# Designing a nanobody against a PepSY domain-containing protein

How can a binder cover a surface that is both acidic and greasy? On this PepSY domain-containing protein, the carboxylates of D24, D60, E62, E64 and E75 lie near the hydrocarbon side chains of V30, L42 and L63. Burying charges costs hydration unless polar partners replace the water, whereas hydrocarbon calls for close nonpolar packing.

Target sequence: MKTLTALFTAATLAFAANAAFAKDVQPDEVVKLVNAKTIKSLDELKAAAVAKHPGATVTDSELEDEYGRYIYKVELRDAQNVEWDVDLDAKTGEVLKDARDN

Starting nanobody: QVQLVETGGGLVQAGGSLRLSCVASGGTGRIYSNGWFRQAPGKERDFVAGIAWLDGSTYYQDSVKGRFTISRDNAKNTVYLQMNSLKPEDTAVYYCKAKVYISGVYPRKVHVWGRGTLVTVSS

Predicted complex (target, then binder):
Amino acid sequence: MKTLTALFTAATLAFAANAAFAKDVQPDEVVKLVNAKTIKSLDELKAAAVAKHPGATVTDSELEDEYGRYIYKVELRDAQNVEWDVDLDAKTGEVLKDARDN
Amino acid sequence: QVQLVETGGGLVQAGGSLRLSCVASGGTGRIYSNGWFRQAPGKERDFVAGIAWLDGSTYYQDSVKGRFTISRDNAKNTVYLQMNSLKPEDTAVYYCKAKVYISGVYPRKVHVWGRGTLVTVSS
């Protein structure tokens, strides 16, 4: 019982730590990823996000590496001052999330 | 804790220019992006300009495109807003915003706001 509890606890902590960790992609790495065609261009990804909310203004963007899957996250604000979060698979351009933020 | 201080506000005649500065100091965190927002009396705080540190992309509200320019100086942890061709409708309190990545045992992103600087544009 105690030995199984210790192993379970250790495995749980390691798994939780790995599952919670996402890496922010540094600016110089973004250029390399686009040039290598590992991800689509950021302009293309932004256009795909804006297409979900035509006429909206991009207000921020960021790129995350989630265990080798690159997620491009776009913040938008529409003409009614509503904020939208659009997450895209940076390789394929597939919209993974489209949610109101305010 | 990161603190943001805006400077450069004031009274200016229509058609004039101002340059706002937002200096980040203190705290343990990496600034991930910056934005400028403004709030006129009786209105909600509205987006003006943003800069993503990831690729240096800049974003502008349509009403300020071509007149305002956001820029950054990474060495000084400072973000600027150059405001040209100012109009009376640009009168507002201008706020600097930062998105800050806090690393450690519980990594997270937080939003930090400055106290604001008043810009008044007289006709």
């Amino acid at each position: 019982m105690k030995t199984l509890t210790a192993l379970f606890t250790a495995a749980t902590l390691a798994f939780a730590a790995n599952a919670a960790f996402a890496k922010d992609v540094q600016p110089d790495e973004v250029v390399k990823l686009v040039n290598a065609k590992t991800i689509k261009s950021l302009d293309e990804l932004k256009a795909a996000a804006v297409a979900k909310h035509p006429g909206a203004t991009v207000t921020d963007s960021e790129l995350e590496d989630e265990y080798g899957r690159y997620i491009y996250k776009v913040e938008l604000r529409d003409a009614q001052n509503v904020e939208w979060d659009v997450d895209l698979d940076a390789k394929t351009g597939e919209v993974l999330k489209d949610a109101r933020d305010n | 804790q990161v603190q943001l201080v805006e400077t450069g506000g004031g009274l200016v005649q229509a058609g004039g220019s101002l340059r706002l500065s937002c200096v980040a100091s203190g705290g343990t965190g990496r600034i991930y992006s910056n934005g400028w927002f403004r709030q006129a009396p009786g209105k909600e705080r509205d987006f003006v300009a943003g800069i993503a540190w990831l690729d240096g992309s800049t974003y502008y509200q349509d009403s300020v495109k071509g007149r305002f320019t956001i820029s950054r100086d990474n060495a000084k942890n400072t973000v600027y807003l150059q405001m040209n061709s100012l109009k009376p409708e640009d009168t507002a309190v201008y706020y600097c915003k930062a998105k800050v990545y806090i690393s450690g045992v519980y990594p997270r992103k937080v939003h930090v706001w400055g106290r604001g600087t008043l810009v008044t544009v007289s006709s």

All structures and binding effects here are computed by prediction, with none measured in the laboratory. Numbering runs sequentially along each chain, without an antibody scheme. Every mutation is in the binder, and each variant is built on and compared with the best design so far.

## K to N at position 109

In CDR3, K109 forms salt bridges with target D24, E62 and E64. With asparagine in its place, predicted binding is reduced and no reliable pose emerges. A short, neutral amide probably cannot replace a long cation among these acids. Lysine stays.

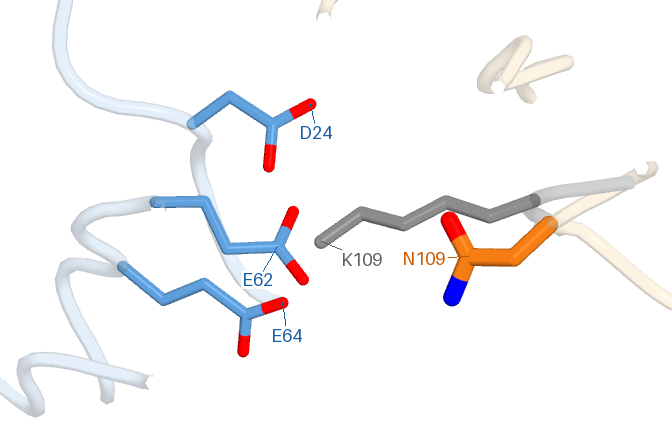
K to N at position 109 is overlaid on the earlier pose, with the old side chain gray, the new one orange, and target D24, E62 and E64 blue. Dashes in these pictures mark polar contacts in a single prediction; the text goes by what most predictions agree on, which may be fewer bonds.

## D to P at position 55, S to A at position 57, Y to E at position 59

All three original CDR2 residues engage target K46, D55 by a salt bridge and the others by hydrogen bonds. D55 also lies against target L42, while Y59 covers target V58 to D60 and hydrogen-bonds to S61.

The variant underperforms in silico and is dropped. Its placement is uncertain. Lost polar bonds, a constrained backbone or a new acid near target D60 could each be responsible.

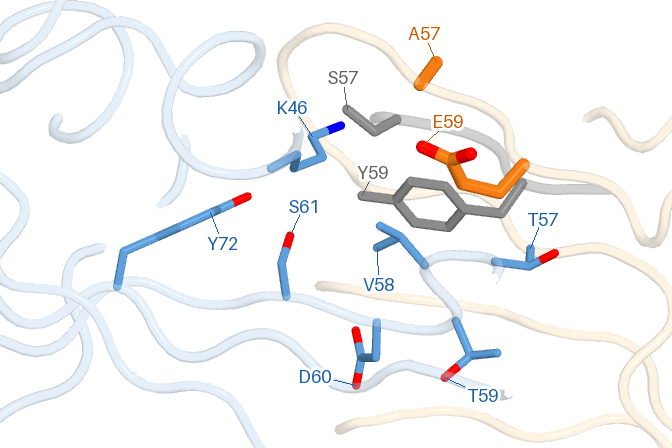
Y to E at position 59 and S to A at position 57 appear with target K46, T59, D60 and S61.

## K to L at position 99

Leucine replaces a CDR3 lysine that pairs with target D60, E62 and E75. This is predicted to be deleterious, and the complex cannot be modelled with confidence. Hydrocarbon presumably leaves the acids without a counter-charge, so K99 is retained.

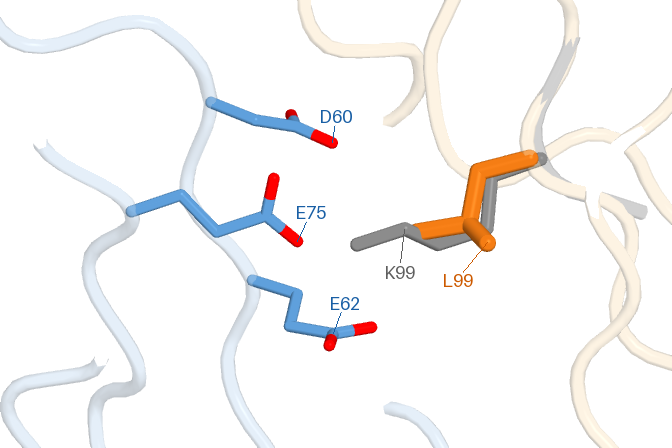
K to L at position 99 is overlaid on the earlier pose beside target D60, E62 and E75.

## G to F at position 50, Y to F at position 101

G50 in CDR2 only grazes target T59, and Y101 in CDR3 has no consistent partner. With phenylalanine at both, predicted binding is reduced and the pose is unresolved. A ring may not fit where glycine sat, though the lost hydroxyl could also matter. Neither mutation is kept.

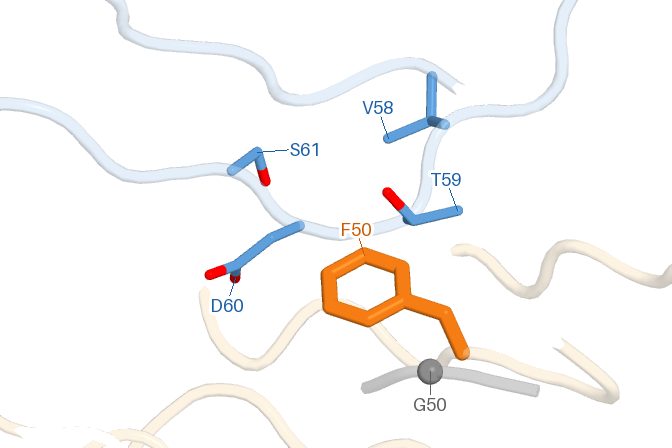
G to F at position 50 is shown beside target V58, T59, D60 and S61.

## W to R at position 53, L to F at position 54, P to F at position 107

In CDR2, W53 brushes target P27, while L54 packs against target V30, E62 and L63. P107 in CDR3 makes no lasting contact.

The variant outperforms the start in silico by a wide margin, and all three mutations carry forward. F54 keeps leucine's partners and adds target L42, S61 and Y72. F107 rests on target A20 and F21, while R53 still only brushes P27.

The pose shifts: binder Y59 gains packing on target S61 and binder K99 on D60, while salt bridges break from binder D55 to target K46, K99 to E62, and K109 to D24. Broader packing plausibly outweighs these losses, but this variant cannot apportion the credit.

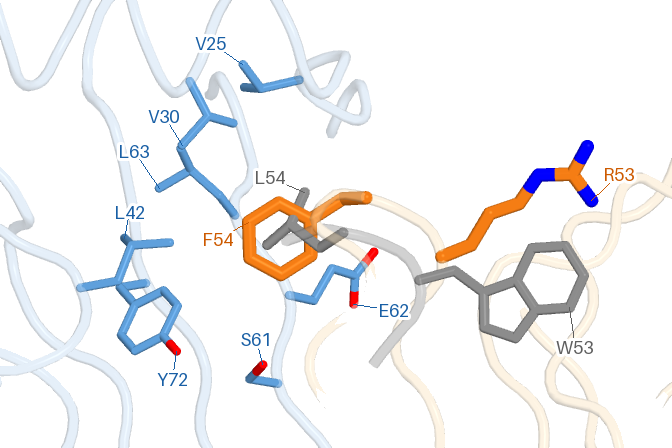
L to F at position 54 and W to R at position 53 appear with target V30, L42, L63 and Y72.

## S to R at position 33

S33 in CDR1 hydrogen-bonds to target D60. Arginine here is predicted to be strongly deleterious and gives no dependable pose. Its charge complements the acid, but it is probably too long for a space that serine fits. Serine remains.

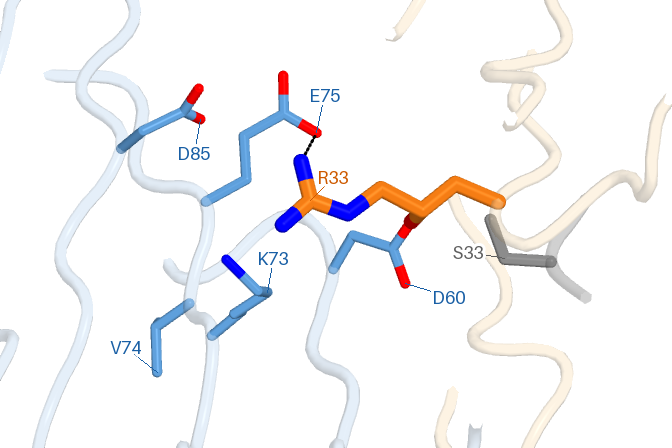
S to R at position 33 is shown with target D60, K73 and E75.

## Y to R at position 59

Y59 lies along target V58 to S61 and against K46, hydrogen-bonding to K46 and S61. With arginine, predicted binding is greatly reduced and the docking becomes uncertain. The likely loss is a flat ring that covers the strand while its hydroxyl bonds to polar partners. Tyrosine stays.

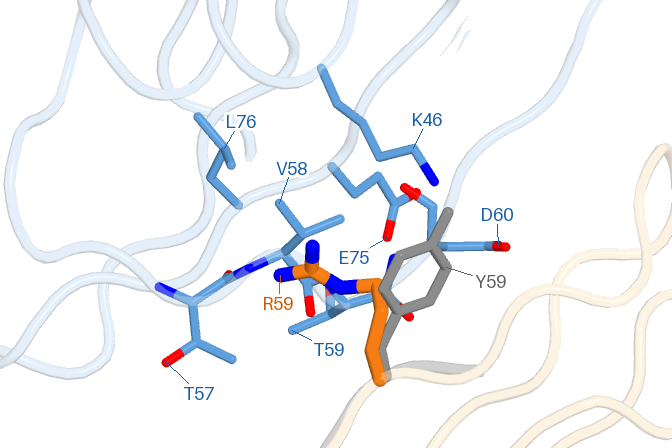
Y to R at position 59 is overlaid on the earlier pose near target K46, V58, T59 and D60.

## F to L at position 54, F to Y at position 107

F54 sits among target V30, L42, S61, E62, L63 and Y72, and F107 contacts target A20 and F21. The variant underperforms badly in silico and is set aside.

In a shifted pose, L54 misses target S61 and Y72, and binder Y59 loses its packing on S61. Y107 moves to target A22 and E64, hydrogen-bonding to the latter. Leucine may underfill its pocket, although either mutation could contribute.

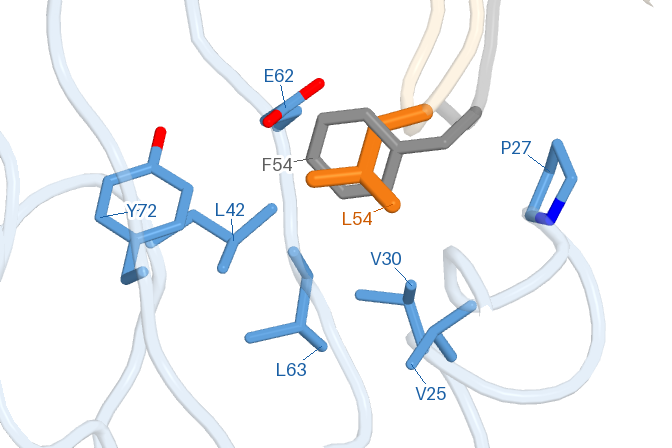
F to L at position 54 is shown among target V30, L42, L63 and Y72.

## F to L at position 54, F to Y at position 107, R to Y at position 108

The same two contacting phenylalanines are replaced, along with R108, a CDR3 residue with no regular target partner. Predicted binding is again greatly reduced, now without a trustworthy pose. The added tyrosine does not rescue the pair, and nothing carries forward.

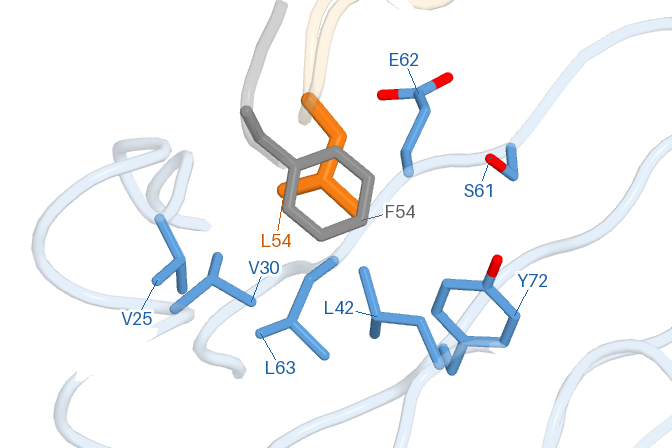
F to L at position 54 appears with target V30, L42, S61 and Y72.

## F to Y at position 54

This mutation adds just a hydroxyl to the ring nestled among target V30, L42, L63 and Y72. It is predicted to be strongly deleterious, so phenylalanine stays.

Y54 hydrogen-bonds to target S61 and Y72 but no longer packs on V30, L63 or Y72. Binder Y32 gains a hydrogen bond to target E62, while binder Y59 and F107 lose packing on target S61 and F21, respectively. Satisfying the hydroxyl seems to draw the ring off its hydrophobic partners, a cost the new bonds do not repay.

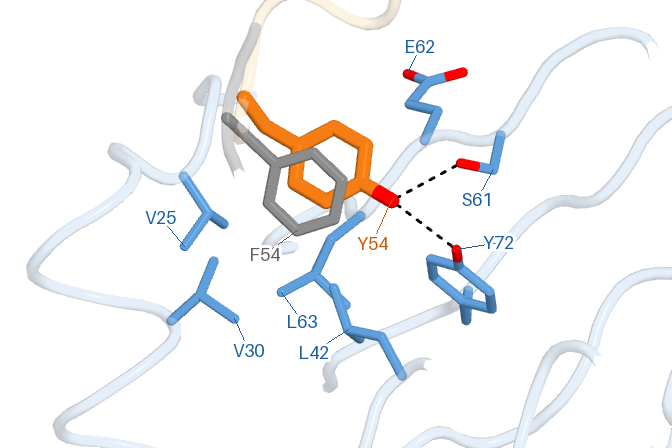
F to Y at position 54 is shown with target V30, S61, L63 and Y72.

## F to I at position 54, D to Y at position 55, Y to R at position 59

In CDR2, F54 fills the hydrophobic pocket, D55 touches target L42, and Y59 covers the target strand. The variant underperforms heavily in silico, yields no credible pose and is discarded. Arginine at 59 was already costly alone, so the effects of the other mutations remain unknown.

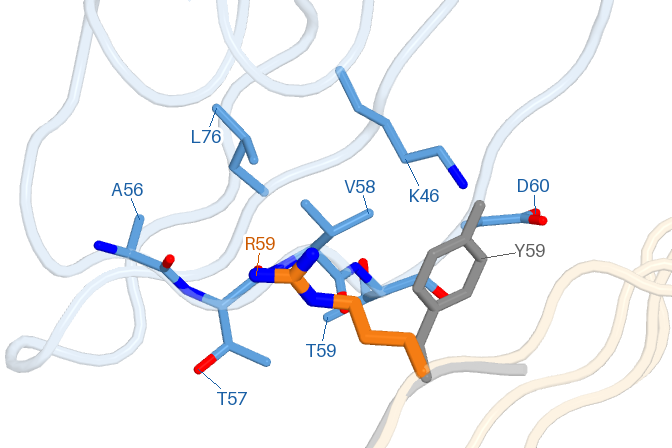
Y to R at position 59 is overlaid on the earlier pose beside target K46, T57, T59 and D60.

## F to Y at position 107, V to I at position 110

In CDR3, F107 packs against target A20 and F21, while V110 has no persistent contact. Predicted binding is improved, and this becomes the best design so far.

Y107 only skims target A19, A20 and A22, and I110 remains without a partner, but binder Y101 gains a hydrogen bond to target E64. The loop may settle more favorably, though neither mutation can be credited alone. Since Y107 is tolerated here, L54 looks the likelier cause of their earlier joint losses.

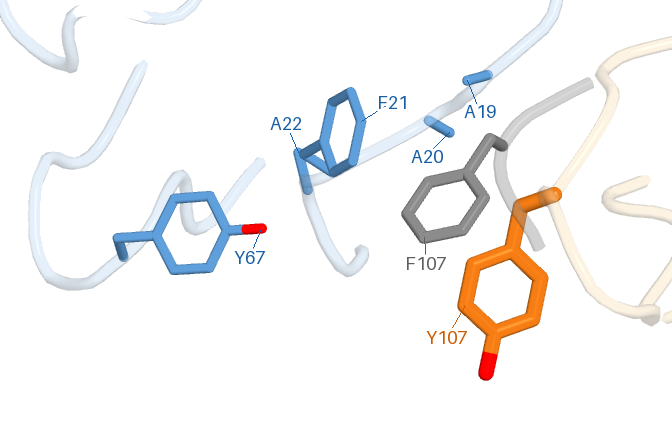
F to Y at position 107 appears near target A19, A20, F21 and A22.

## S to L at position 57, Y to W at position 101

S57 now makes only glancing contact with target K46 and S61. Y101 packs on target D24 and hydrogen-bonds to E62 and E64.

The pair is predicted to be strongly deleterious, leaves the pose undefined and is not kept. Tryptophan lacks the hydroxyl suited to those acids, and leucine may crowd the target strand; either could explain the loss.

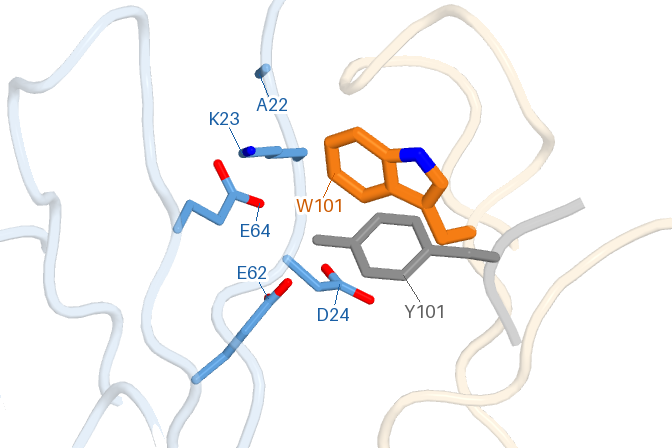
Y to W at position 101 is shown with target D24, E62 and E64.

## R to E at position 108

This mutation reverses the charge of a residue with no stable target contact. Predicted binding is essentially unchanged, and E108 likewise finds no partner. Charge seems to matter little at this spot, even against an acidic site. The design keeps arginine.

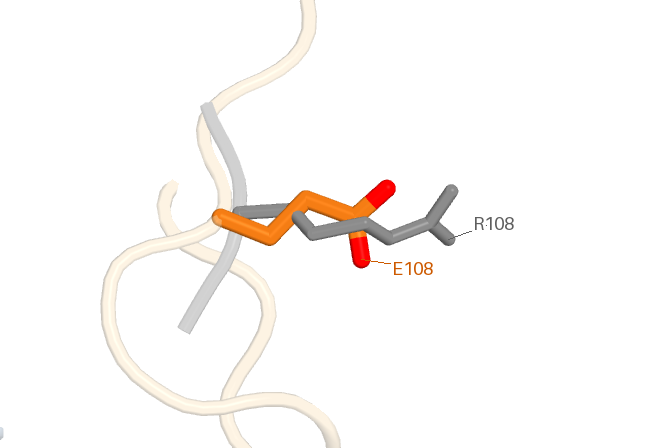
R to E at position 108 is shown with the old binder laid onto the new pose and no target residue close enough to draw.

## R to Y at position 53

R53 sits at the rim, just touching target P27. With tyrosine there, the variant outperforms the best design so far in silico and replaces it. Y53 touches P27 just as lightly, so the contacts do not explain the gain.

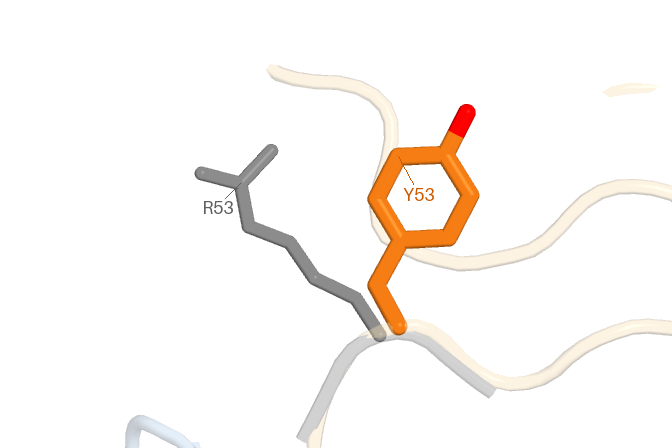
R to Y at position 53 is shown with no target residue close enough to draw.

## F to L at position 54, R to Y at position 108

F54 occupies its pocket, reaching target S61 and Y72, while R108 stays clear of the target. Predicted binding is greatly reduced, and both mutations are rejected.

L54 again misses target S61 and Y72, and binder Y59 loses packing on S61. Binder D55 regains its salt bridge to target K46 and binder K99 gains packing on D60, apparently without compensating. Because Y108 makes no steady contact, the smaller side chain at 54 is the more probable cause.

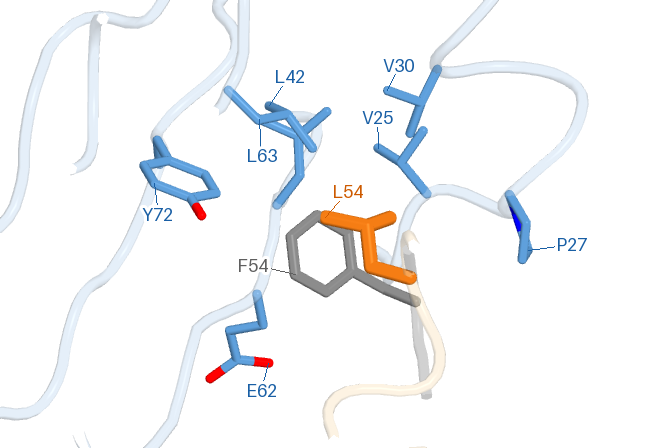
F to L at position 54 is drawn among target V30, L42, L63 and Y72.

## The resulting design

The best design overall carries W to Y at position 53, L to F at position 54, P to Y at position 107 and V to I at position 110. It far outperforms the start in silico, with a confidently predicted interface.

Final nanobody: QVQLVETGGGLVQAGGSLRLSCVASGGTGRIYSNGWFRQAPGKERDFVAGIAYFDGSTYYQDSVKGRFTISRDNAKNTVYLQMNSLKPEDTAVYYCKAKVYISGVYYRKIHVWGRGTLVTVSS

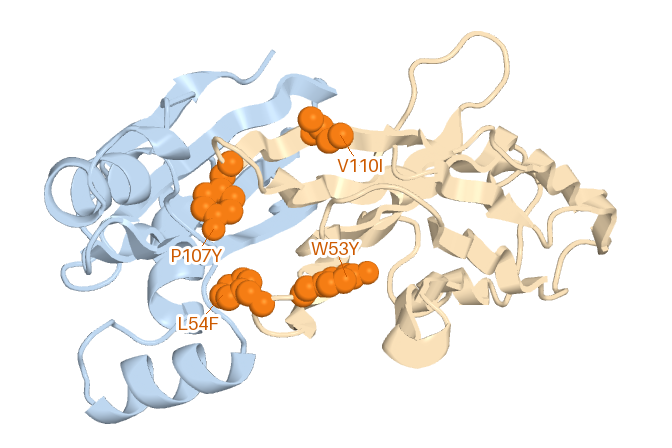
The final complex shows the target in pale blue and the binder in pale orange, with side chains that differ from the start as orange spheres.

## What this target wants from a binder

The predictions favor aromatic packing in CDR2. Position 54 is best served by phenylalanine, whose nonpolar ring spans target V30, L42, L63 and Y72. Position 59 prefers tyrosine, lying along the target strand and hydrogen-bonding to K46 and S61.

For the acids, they favor well-placed polar partners: binder K99 for target D60 and E75, binder K109 for E62 and E64, and a small serine at 33 for D60. In the final model, binder R30 and Y101 also meet target D24, and framework F47 and E44 contact target T57 and T59, and N81, respectively. Tyrosine at 53 and the Y107 and I110 pair are favored despite little direct contact.

The predictions argue against neutralizing either lysine, placing arginine at 33 or 59, and adding a hydroxyl at 54; every variant that shrinks that side chain also fares worse. On this surface, an extra charge or hydrogen bond appears to be a poor trade for a close fit.